The starting design was a nanobody of 121 residues, modelled against the helices and an exposed strand of a DUF2188 domain-containing protein from Rhodanobacteraceae.

Target sequence: MPRHTIEYHIADMDGSWGIFREGVQIAARTDAADAIAFANFFADRETLIAAHPVRVSADVYLHRELRRMRNAA

Starting nanobody sequence: QWQLVESGGGLVQAGGSLRLSCTASGRDSNVVLDGWYRQTAGNEREWVAFIFITGTTYYADSVKGRFTISRDNAKNTVYLQMNSLKPEDTAVYYCARIAWDEEELVFYHYWGQGTPVTVSS

Folding the sequences together gives this model.
């Protein structure tokens, strides 16, 4: 059977960061760093348990926030 | 690509301290965070602490107040200072690095091979 990559996605939700698994929202966080950590922790946990590939992506709004955080560092 | 090597694990008495180190080597990339996870036999890997590029730190409730994560950018090394150790802290400790691909808008996760910590009563 072809292996399906499970998609985690972080997207701006007008005042918070939504975390989606296969298009279904599983969480929301107000802090971008927390949202990134949350999504990657769940994706990594799923990789270990379910033995299928997992991918974590983000929208352009999180990309903009990451650039801001890097510049402030 | 990042290669991560943990060190500093070992056997310690309850109430003791250990300092774990994680040294990263590889090409420059957009590092977002470094962190520590742990895993006991037969259990899921659980997060312990992480530190963001801004320096902000986060801790699991079970280690808050006892463990401290820090970073030395000159050495490309992340530390986990573990104080007041308990037998429940016995685990293999893994360091992790998350990087960001600006072109594909995806995160990549890199793991070390782990360093075992045993806390005896």
């Amino acid at each position: 059977m072809p292996r399906h990559t499970i998609e985690y996605h972080i997207a701006d939700m007008d005042g918070s960061w939504g975390i989606f698994r296969e298009g279904v929202q599983i969480a929301a966080r107000t802090d971008a760093a927390d949202a990134i950590a949350f999504a990657n922790f769940f994706a990594d946990r799923e990789t270990l348990i379910a033995a299928h590939p997992v991918r974590v992506s983000a929208d352009v709004y999180l990309h903009r926030e990451l650039r801001r955080m890097r510049n402030a560092a | 690509q990042w290669q991560l090597v943990e060190s500093g694990g070992g056997l310690v008495q309850a109430g003791g301290s250990l300092r774990l180190s994680c040294t990263a080597s590889g090409r420059d990339s957009n590092v977002v965070l470094d962190g520590w996870y742990r895993q006991t036999a037969g259990n899921e890997r659980e997060w312990v602490a992480f530190i963001f590029i801004t320096g902000t730190t986060y801790y699991a409730d079970s280690v808050k107040g006892r463990f401290t994560i820090s970073r030395d950018n000159a050495k490309n090394t992340v530390y986990l200072q573990m104080n007041s150790l308990k037998p429940e802290d016995t685990a293999v400790y893994y360091c992790a690095r998350i990087a960001w691909d600006e072109e594909e808008l995806v995160f990549y996760h890199y793991w070390g091979q782990g360093t075992p910590v045993t806390v005896s009563s």

Residues are numbered sequentially along each chain, not by an antibody convention. All structures and binding changes described here were computed, not measured.

The binder's CDR3 loop ran along the target strand, with Leu105 and Phe107 making backbone hydrogen bonds to target Ala58 and Val56, respectively. CDR1 and CDR2 rested on the target's helices around Ala33, Ile36, Ala37, Met69 and Arg70. The framework also took part: its Tyr37 and Trp47 lay against target Phe41, and its Trp111 met target Asp44. Each trial edited the best design so far, called the template.

## Trial 1: Phe107→Glu

Predicted binding by the Phe107→Glu variant trailed far behind that of the template. In CDR3, the phenylalanine had occupied a hydrophobic pocket formed by target Ile36, Val56, Ala58, Leu62 and Leu66. With glutamate, the binder could not be placed reliably, probably because burying a carboxylate among nonpolar side chains is costly. Phe107 stayed.

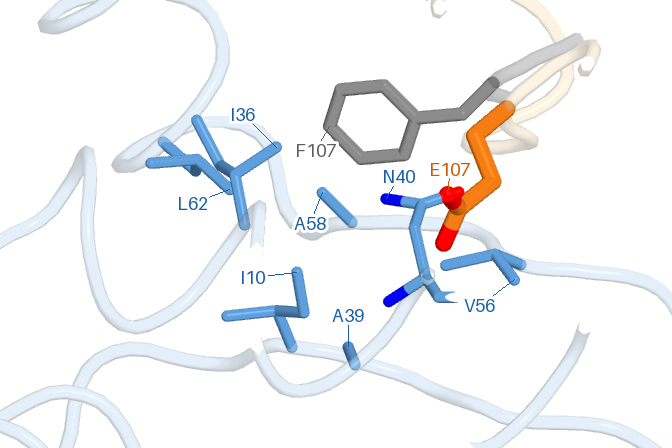
Phe107→Glu, with the variant laid onto the template's pose, showing the old side chain in gray, the new in orange, and target residues including Ile36, Val56 and Leu62 in blue. The close-ups each come from a single predicted structure, whose polar contacts are dashed; some don't hold up in repeat predictions, and the text doesn't count them.

## Trial 2: Phe50→Tyr

In this binder, Phe50→Tyr did not appreciably alter predicted binding. Either ring at this CDR2 position lay against target Ala37. The added hydroxyl found no partner, so the two residues apparently did the same job, and the template was unchanged.

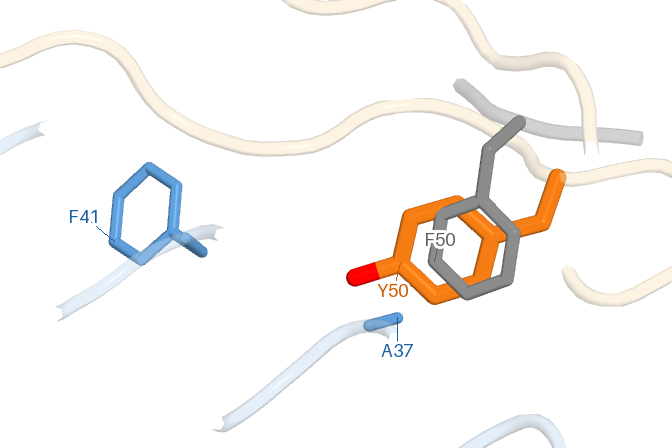
Phe50→Tyr beside target Ala37 and Phe41.

## Trial 3: His109→Thr

The His109→Thr variant's computed affinity for the target was higher than the template's. Histidine, late in CDR3, had simply rested against target Asp44, whereas threonine kept that contact and added a hydrogen bond. A hydroxyl on a short side chain is a good donor to a nearby carboxylate, which plausibly explained the gain. Thr109 was carried forward.

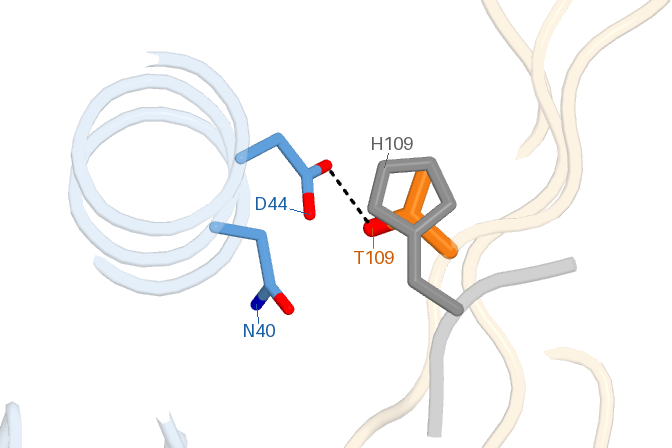
His109→Thr with target Asn40 and Asp44.

## Trial 4: Trp100→Gln

After Trp100→Gln, the modelled affinity was about the same. In the template, this CDR3 tryptophan touched target His63 and Leu66 and formed a hydrogen bond with the histidine. Glutamine preserved the bond and the Leu66 contact and also bonded to target Arg70, which lost its bond to binder Asn30 but gained one to the backbone of binder Val31. New polar contacts may have offset the loss of ring surface. The edit was not kept.

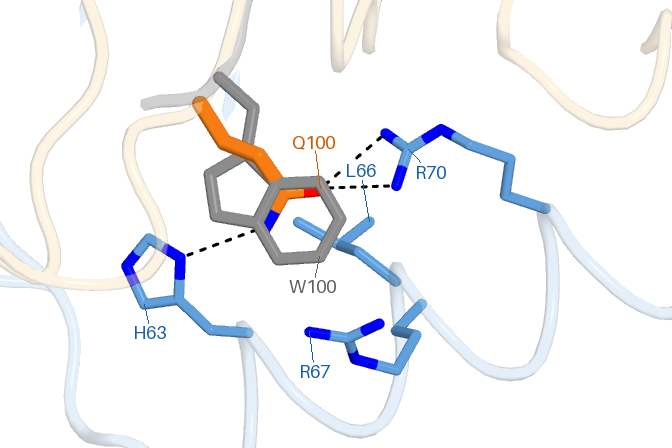
Trp100→Gln among target His63, Leu66, Arg67 and Arg70.

## Trial 5: Phe107→Leu

Binding by the Phe107→Leu variant was predicted to trail that of the template. Leucine maintained the backbone hydrogen bond and packing with target Val56, but did not reach target Ile36, Ala58 or Leu66 as the ring had. Binder Phe52 also parted from target Leu66. Hydrophobic character seemed insufficient without the reach to span the pocket, and phenylalanine was retained.

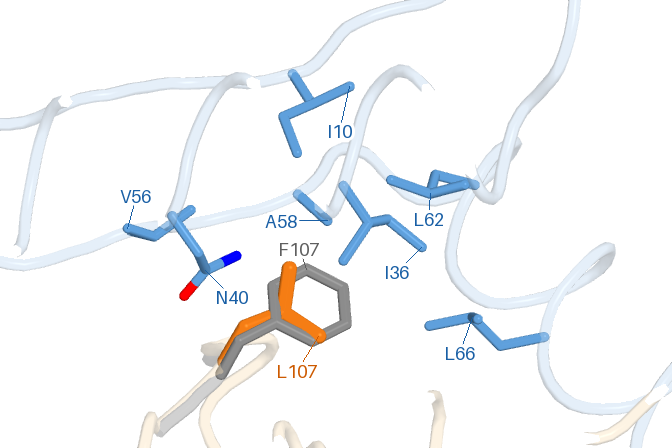
Phe107→Leu with target residues including Ile36, Val56, Ala58 and Leu66.

## Trial 6: Phe107→Glu with Thr109

In the binder now carrying Thr109, Phe107→Glu sharply reduced predicted binding. The ring's contacts with target Ile36, Val56, Ala58 and Leu66 again gave way to a complex too uncertain to interpret. The hydrogen bond gained two residues away evidently could not compensate for a charge at this nonpolar site, and the edit was discarded.

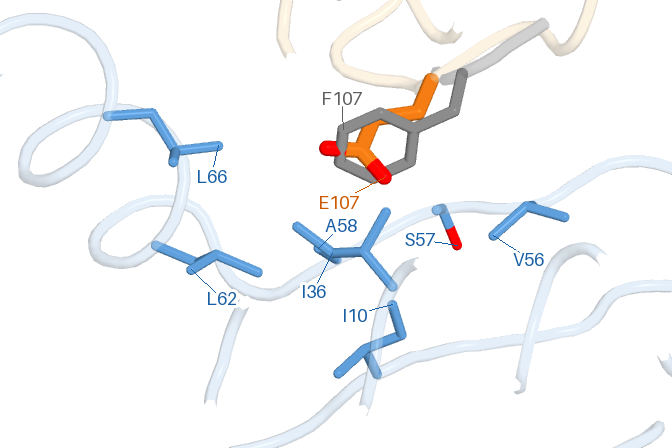
Phe107→Glu with target residues including Ile36, Val56, Leu62 and Leu66.

## Trial 7: Glu104→Gln

The Glu104→Gln variant's predicted affinity seemed much the same as the template's. This CDR3 glutamate only grazed target Arg55, and glutamine made no lasting contact with the target. Opposite charges can look like a useful pair, but this one probably contributed little. The template kept Glu104.

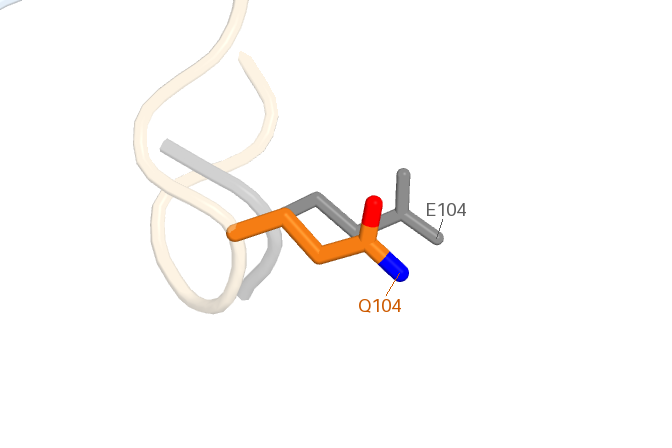
Glu104→Gln, with no target residue near enough to be drawn.

## Trial 8: Phe50→Val

After Phe50→Val, the computed affinity was lower. Phenylalanine had covered target Ala33 and Ala37, while valine touched target Phe41 instead. Elsewhere, binder Phe52 lost target Leu66 and Met69, and binder Phe107 lost target Ala58. Alanines leave a flat helical surface that suits a broad ring, and a small branched residue may have let the binder settle less snugly. Phe50 remained.

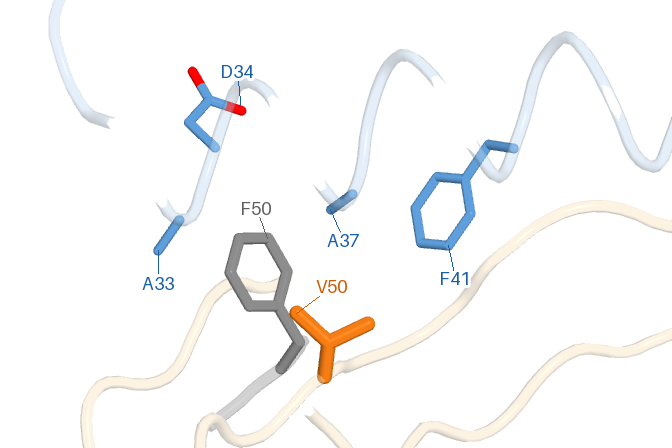
Phe50→Val facing target Ala33, Asp34, Ala37 and Phe41.

## Trial 9: Phe107→Trp

Modelled binding by the Phe107→Trp variant fell far short of the template's. Tryptophan still touched target Ile36, Val56 and Ala58, reached Ile10 and Leu62, and bonded to His63. However, the backbone hydrogen bond to target Val56 and the contact with target Leu66 disappeared. Farther away, binder Leu33 and Tyr37 lost target Ala37 and Phe41, respectively, and binder Tyr58 changed partners. The larger ring apparently fitted only by disturbing the strand pairing and shifting the binder. It was not adopted.

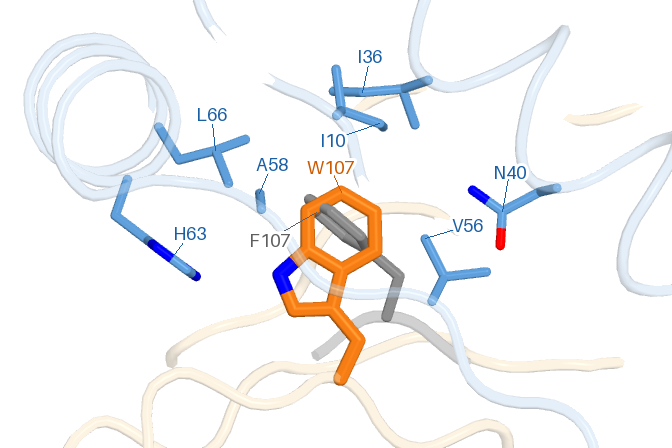
Phe107→Trp with target residues including Ile10, Ile36, Val56 and His63.

## Trial 10: Tyr58→Lys

In this binder, Tyr58→Lys left predicted binding essentially unaltered. The CDR2 tyrosine had lain against target Asp31 and Ala33, with a hydrogen bond to the aspartate. Lysine instead formed a salt bridge with target Asp34. One polar interaction with this acidic patch seemed to replace another of similar worth, and Tyr58 stayed.

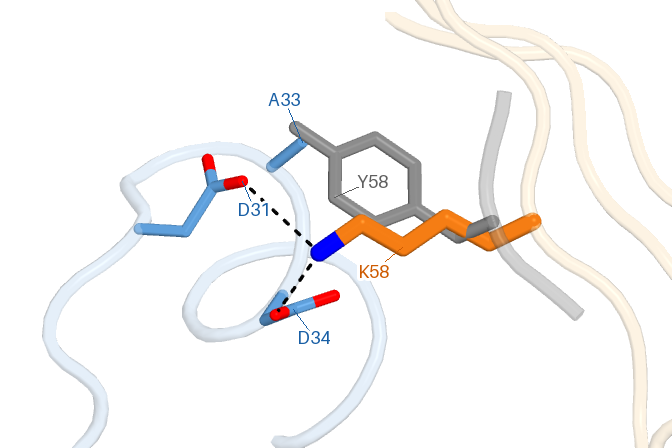
Tyr58→Lys near target Asp31, Ala33 and Asp34.

## Trial 11: Ile98→Phe

The Ile98→Phe variant's expected affinity was far lower than the template's. Isoleucine, near the base of CDR3, had sat against target Asn40. With phenylalanine, no dependable binding arrangement emerged, leaving no new contacts to examine. A reasonable inference was that the rigid ring needed more room than the space against the helix allowed. Ile98 was retained.

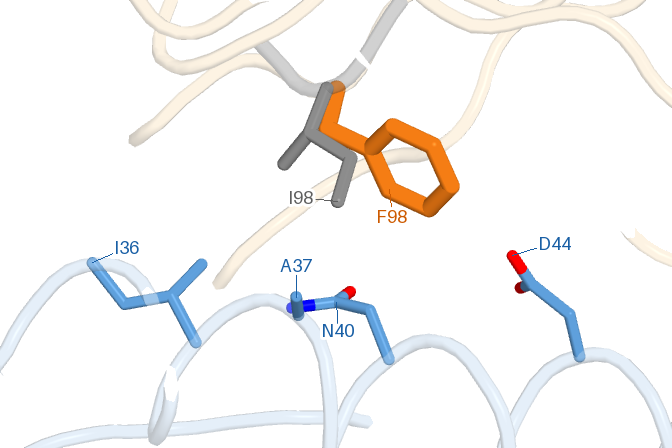
Ile98→Phe with target Ile36, Ala37, Asn40 and Asp44.

## Trial 12: Trp100→Tyr

After Trp100→Tyr, the predicted affinity was higher. Tyrosine preserved the hydrogen bond to target His63 and the packing against His63 and Leu66, and it also reached target Ala58, although binder Val106 lost touch with target Ser57. The narrower ring may have fitted better between the target's helix and strand while still offering a polar group. Tyr100 joined Thr109 in the template.

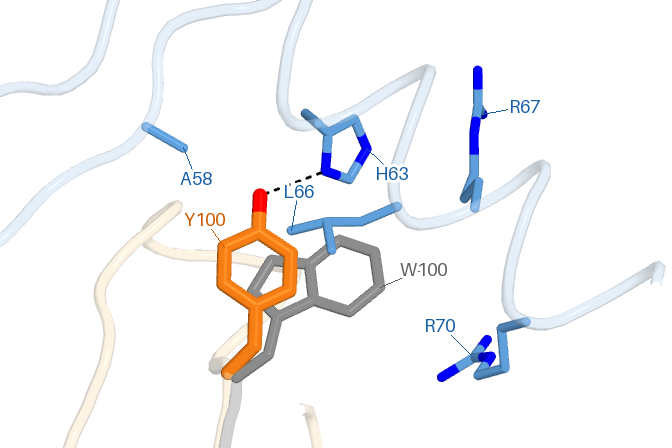
Trp100→Tyr with target residues including Ala58, His63 and Leu66.

## Trial 13: Phe50→Tyr with Tyr100 and Thr109

Computed binding by the Phe50→Tyr variant resembled that of the updated template. Both rings covered target Ala33 and Ala37, and this time tyrosine also formed hydrogen bonds with the backbone and side chain of target Asp34. Polar groups must give up water to bond with each other, which may explain why the additions brought no clear benefit. Phe50 was kept.

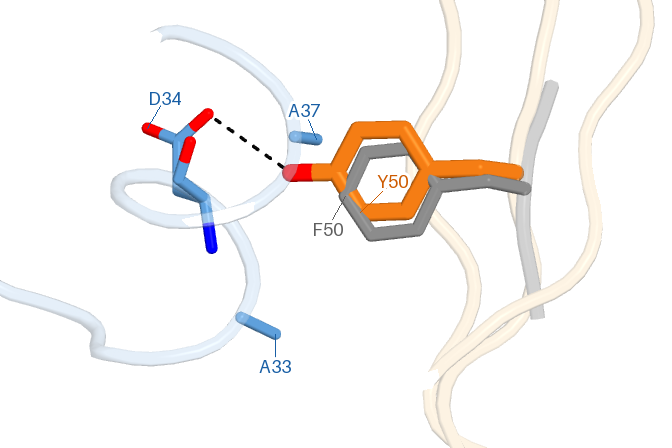
Phe50→Tyr beside target Ala33, Asp34 and Ala37.

## Trial 14: Ile53→Pro

In this binder, Ile53→Pro greatly reduced modelled binding. Isoleucine had only brushed target Arg70, and proline scarcely reached target Ala73, so direct contacts explained little. Along CDR2, however, binder Phe50, Thr54 and Tyr58 lost their packing against target Ala33, Met69 and Asp31, respectively, while some contacts formed outside that loop. Proline restricts the backbone and lacks an amide hydrogen, so it probably distorted CDR2. The edit was dropped.

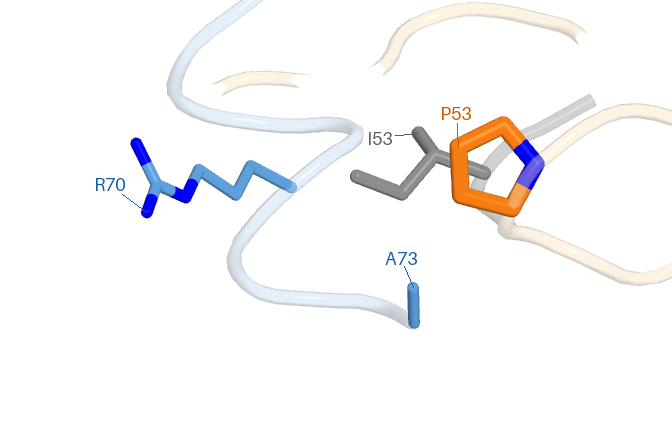
Ile53→Pro near target Arg70 and Ala73.

## Trial 15: Phe52→Tyr

The Phe52→Tyr variant's computed affinity appeared to match the template's. The CDR2 ring stayed against target Ala33 and Met69 but left Ile36, while binder Val106 regained target Ser57. This largely nonpolar site seemed to tolerate a hydroxyl without rewarding it, and Phe52 remained.

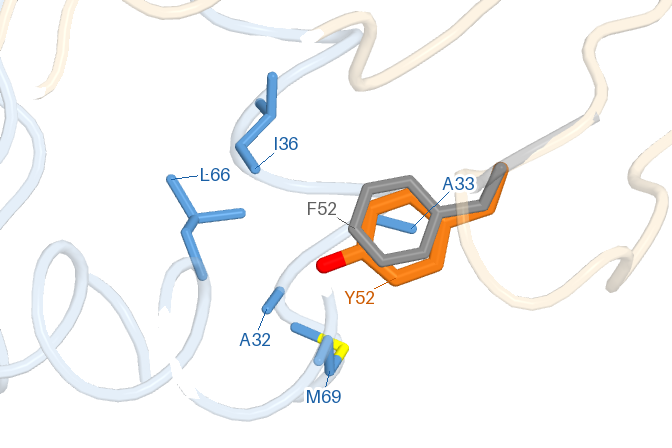
Phe52→Tyr with target residues including Ala33, Ile36 and Met69.

## Trial 16: Tyr100→Asn

After Tyr100→Asn, the expected affinity was little changed. Asparagine lost target Ala58 but kept the His63 and Leu66 contacts, including the hydrogen bond to His63, and added a bond to target Arg70. Binder Val32 and Ile53 gained target Leu66, whereas binder Phe52 and Phe107 gave up some packing. As with glutamine earlier, an amide seemed able to stand in for a ring through compensating contacts. The template kept Tyr100.

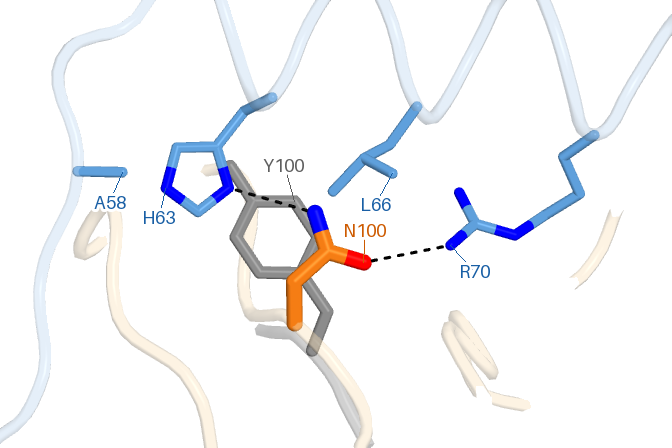
Tyr100→Asn among target Ala58, His63, Leu66 and Arg70.

## Trial 17: Thr56→Lys

Predicted binding by the Thr56→Lys variant surpassed that of the template. The CDR2 threonine had made no persistent contact with the target, but lysine formed salt bridges with target Asp31 and Asp34. Packing also shifted elsewhere: binder Leu33 replaced Val32 against target Ile36, binder Arg45 met target Leu48, and binder Tyr37 left target Phe41. The gain most likely came from extending a positive charge into the acidic patch. Unlike lysine at binder position 58, this one sacrificed no side chain already engaged there. Lys56 was kept.

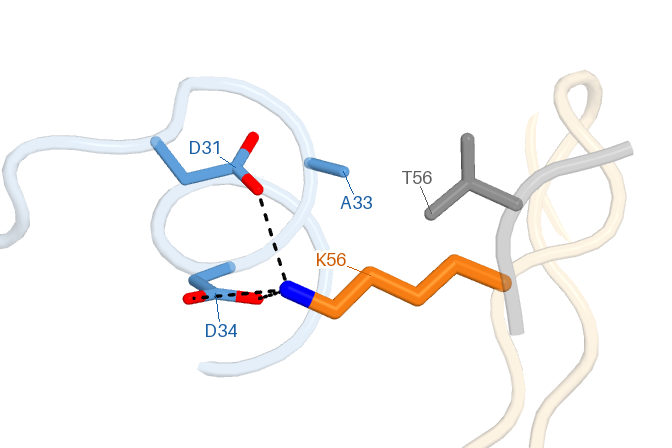
Thr56→Lys with target Asp31, Ala33 and Asp34.

## The resulting design

The best design combined Thr56→Lys, Trp100→Tyr and His109→Thr. Its predicted binding was far better than that of the starting nanobody, and its interface was modelled with confidence.

Final sequence: QWQLVESGGGLVQAGGSLRLSCTASGRDSNVVLDGWYRQTAGNEREWVAFIFITGKTYYADSVKGRFTISRDNAKNTVYLQMNSLKPEDTAVYYCARIAYDEEELVFYTYWGQGTPVTVSS

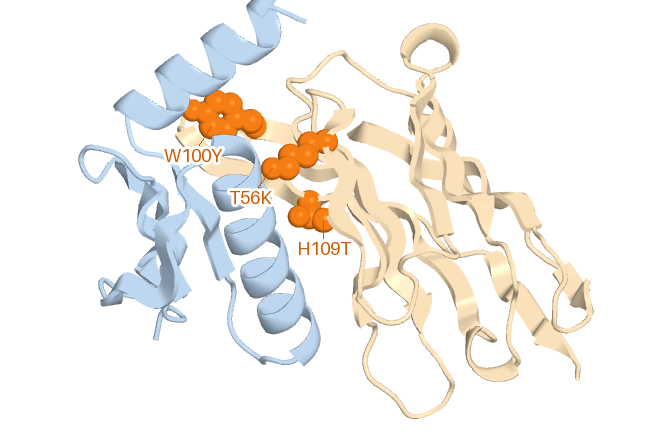
The whole final complex, with the target in pale blue, the binder in pale orange, and the changed side chains Lys56, Tyr100 and Thr109 as orange spheres.

The predictions favored a binder that paired its CDR3 backbone with target Val56 and Ala58 and filled the adjoining hydrophobic pocket with Phe107. Of the residues tried there, only phenylalanine appeared to combine enough reach with intact strand pairing. Against the target's helices, they favored isoleucine over phenylalanine at binder position 98 and an aromatic ring at position 50, with phenylalanine and tyrosine serving about equally at both 50 and 52.

Around this core, the predictions favored polar groups matched to their neighbors: lysine at binder position 56 for target Asp31 and Asp34, and threonine at 109 for target Asp44. Binder position 100 accepted varied side chains that bonded to target His63 and touched Leu66, with tyrosine ahead of tryptophan and asparagine comparable to tyrosine. The changes to avoid, by the same predictions, were a negative charge, a smaller side chain or a larger ring at binder position 107, a bulky ring at 98, a small branched residue at 50, and proline at 53.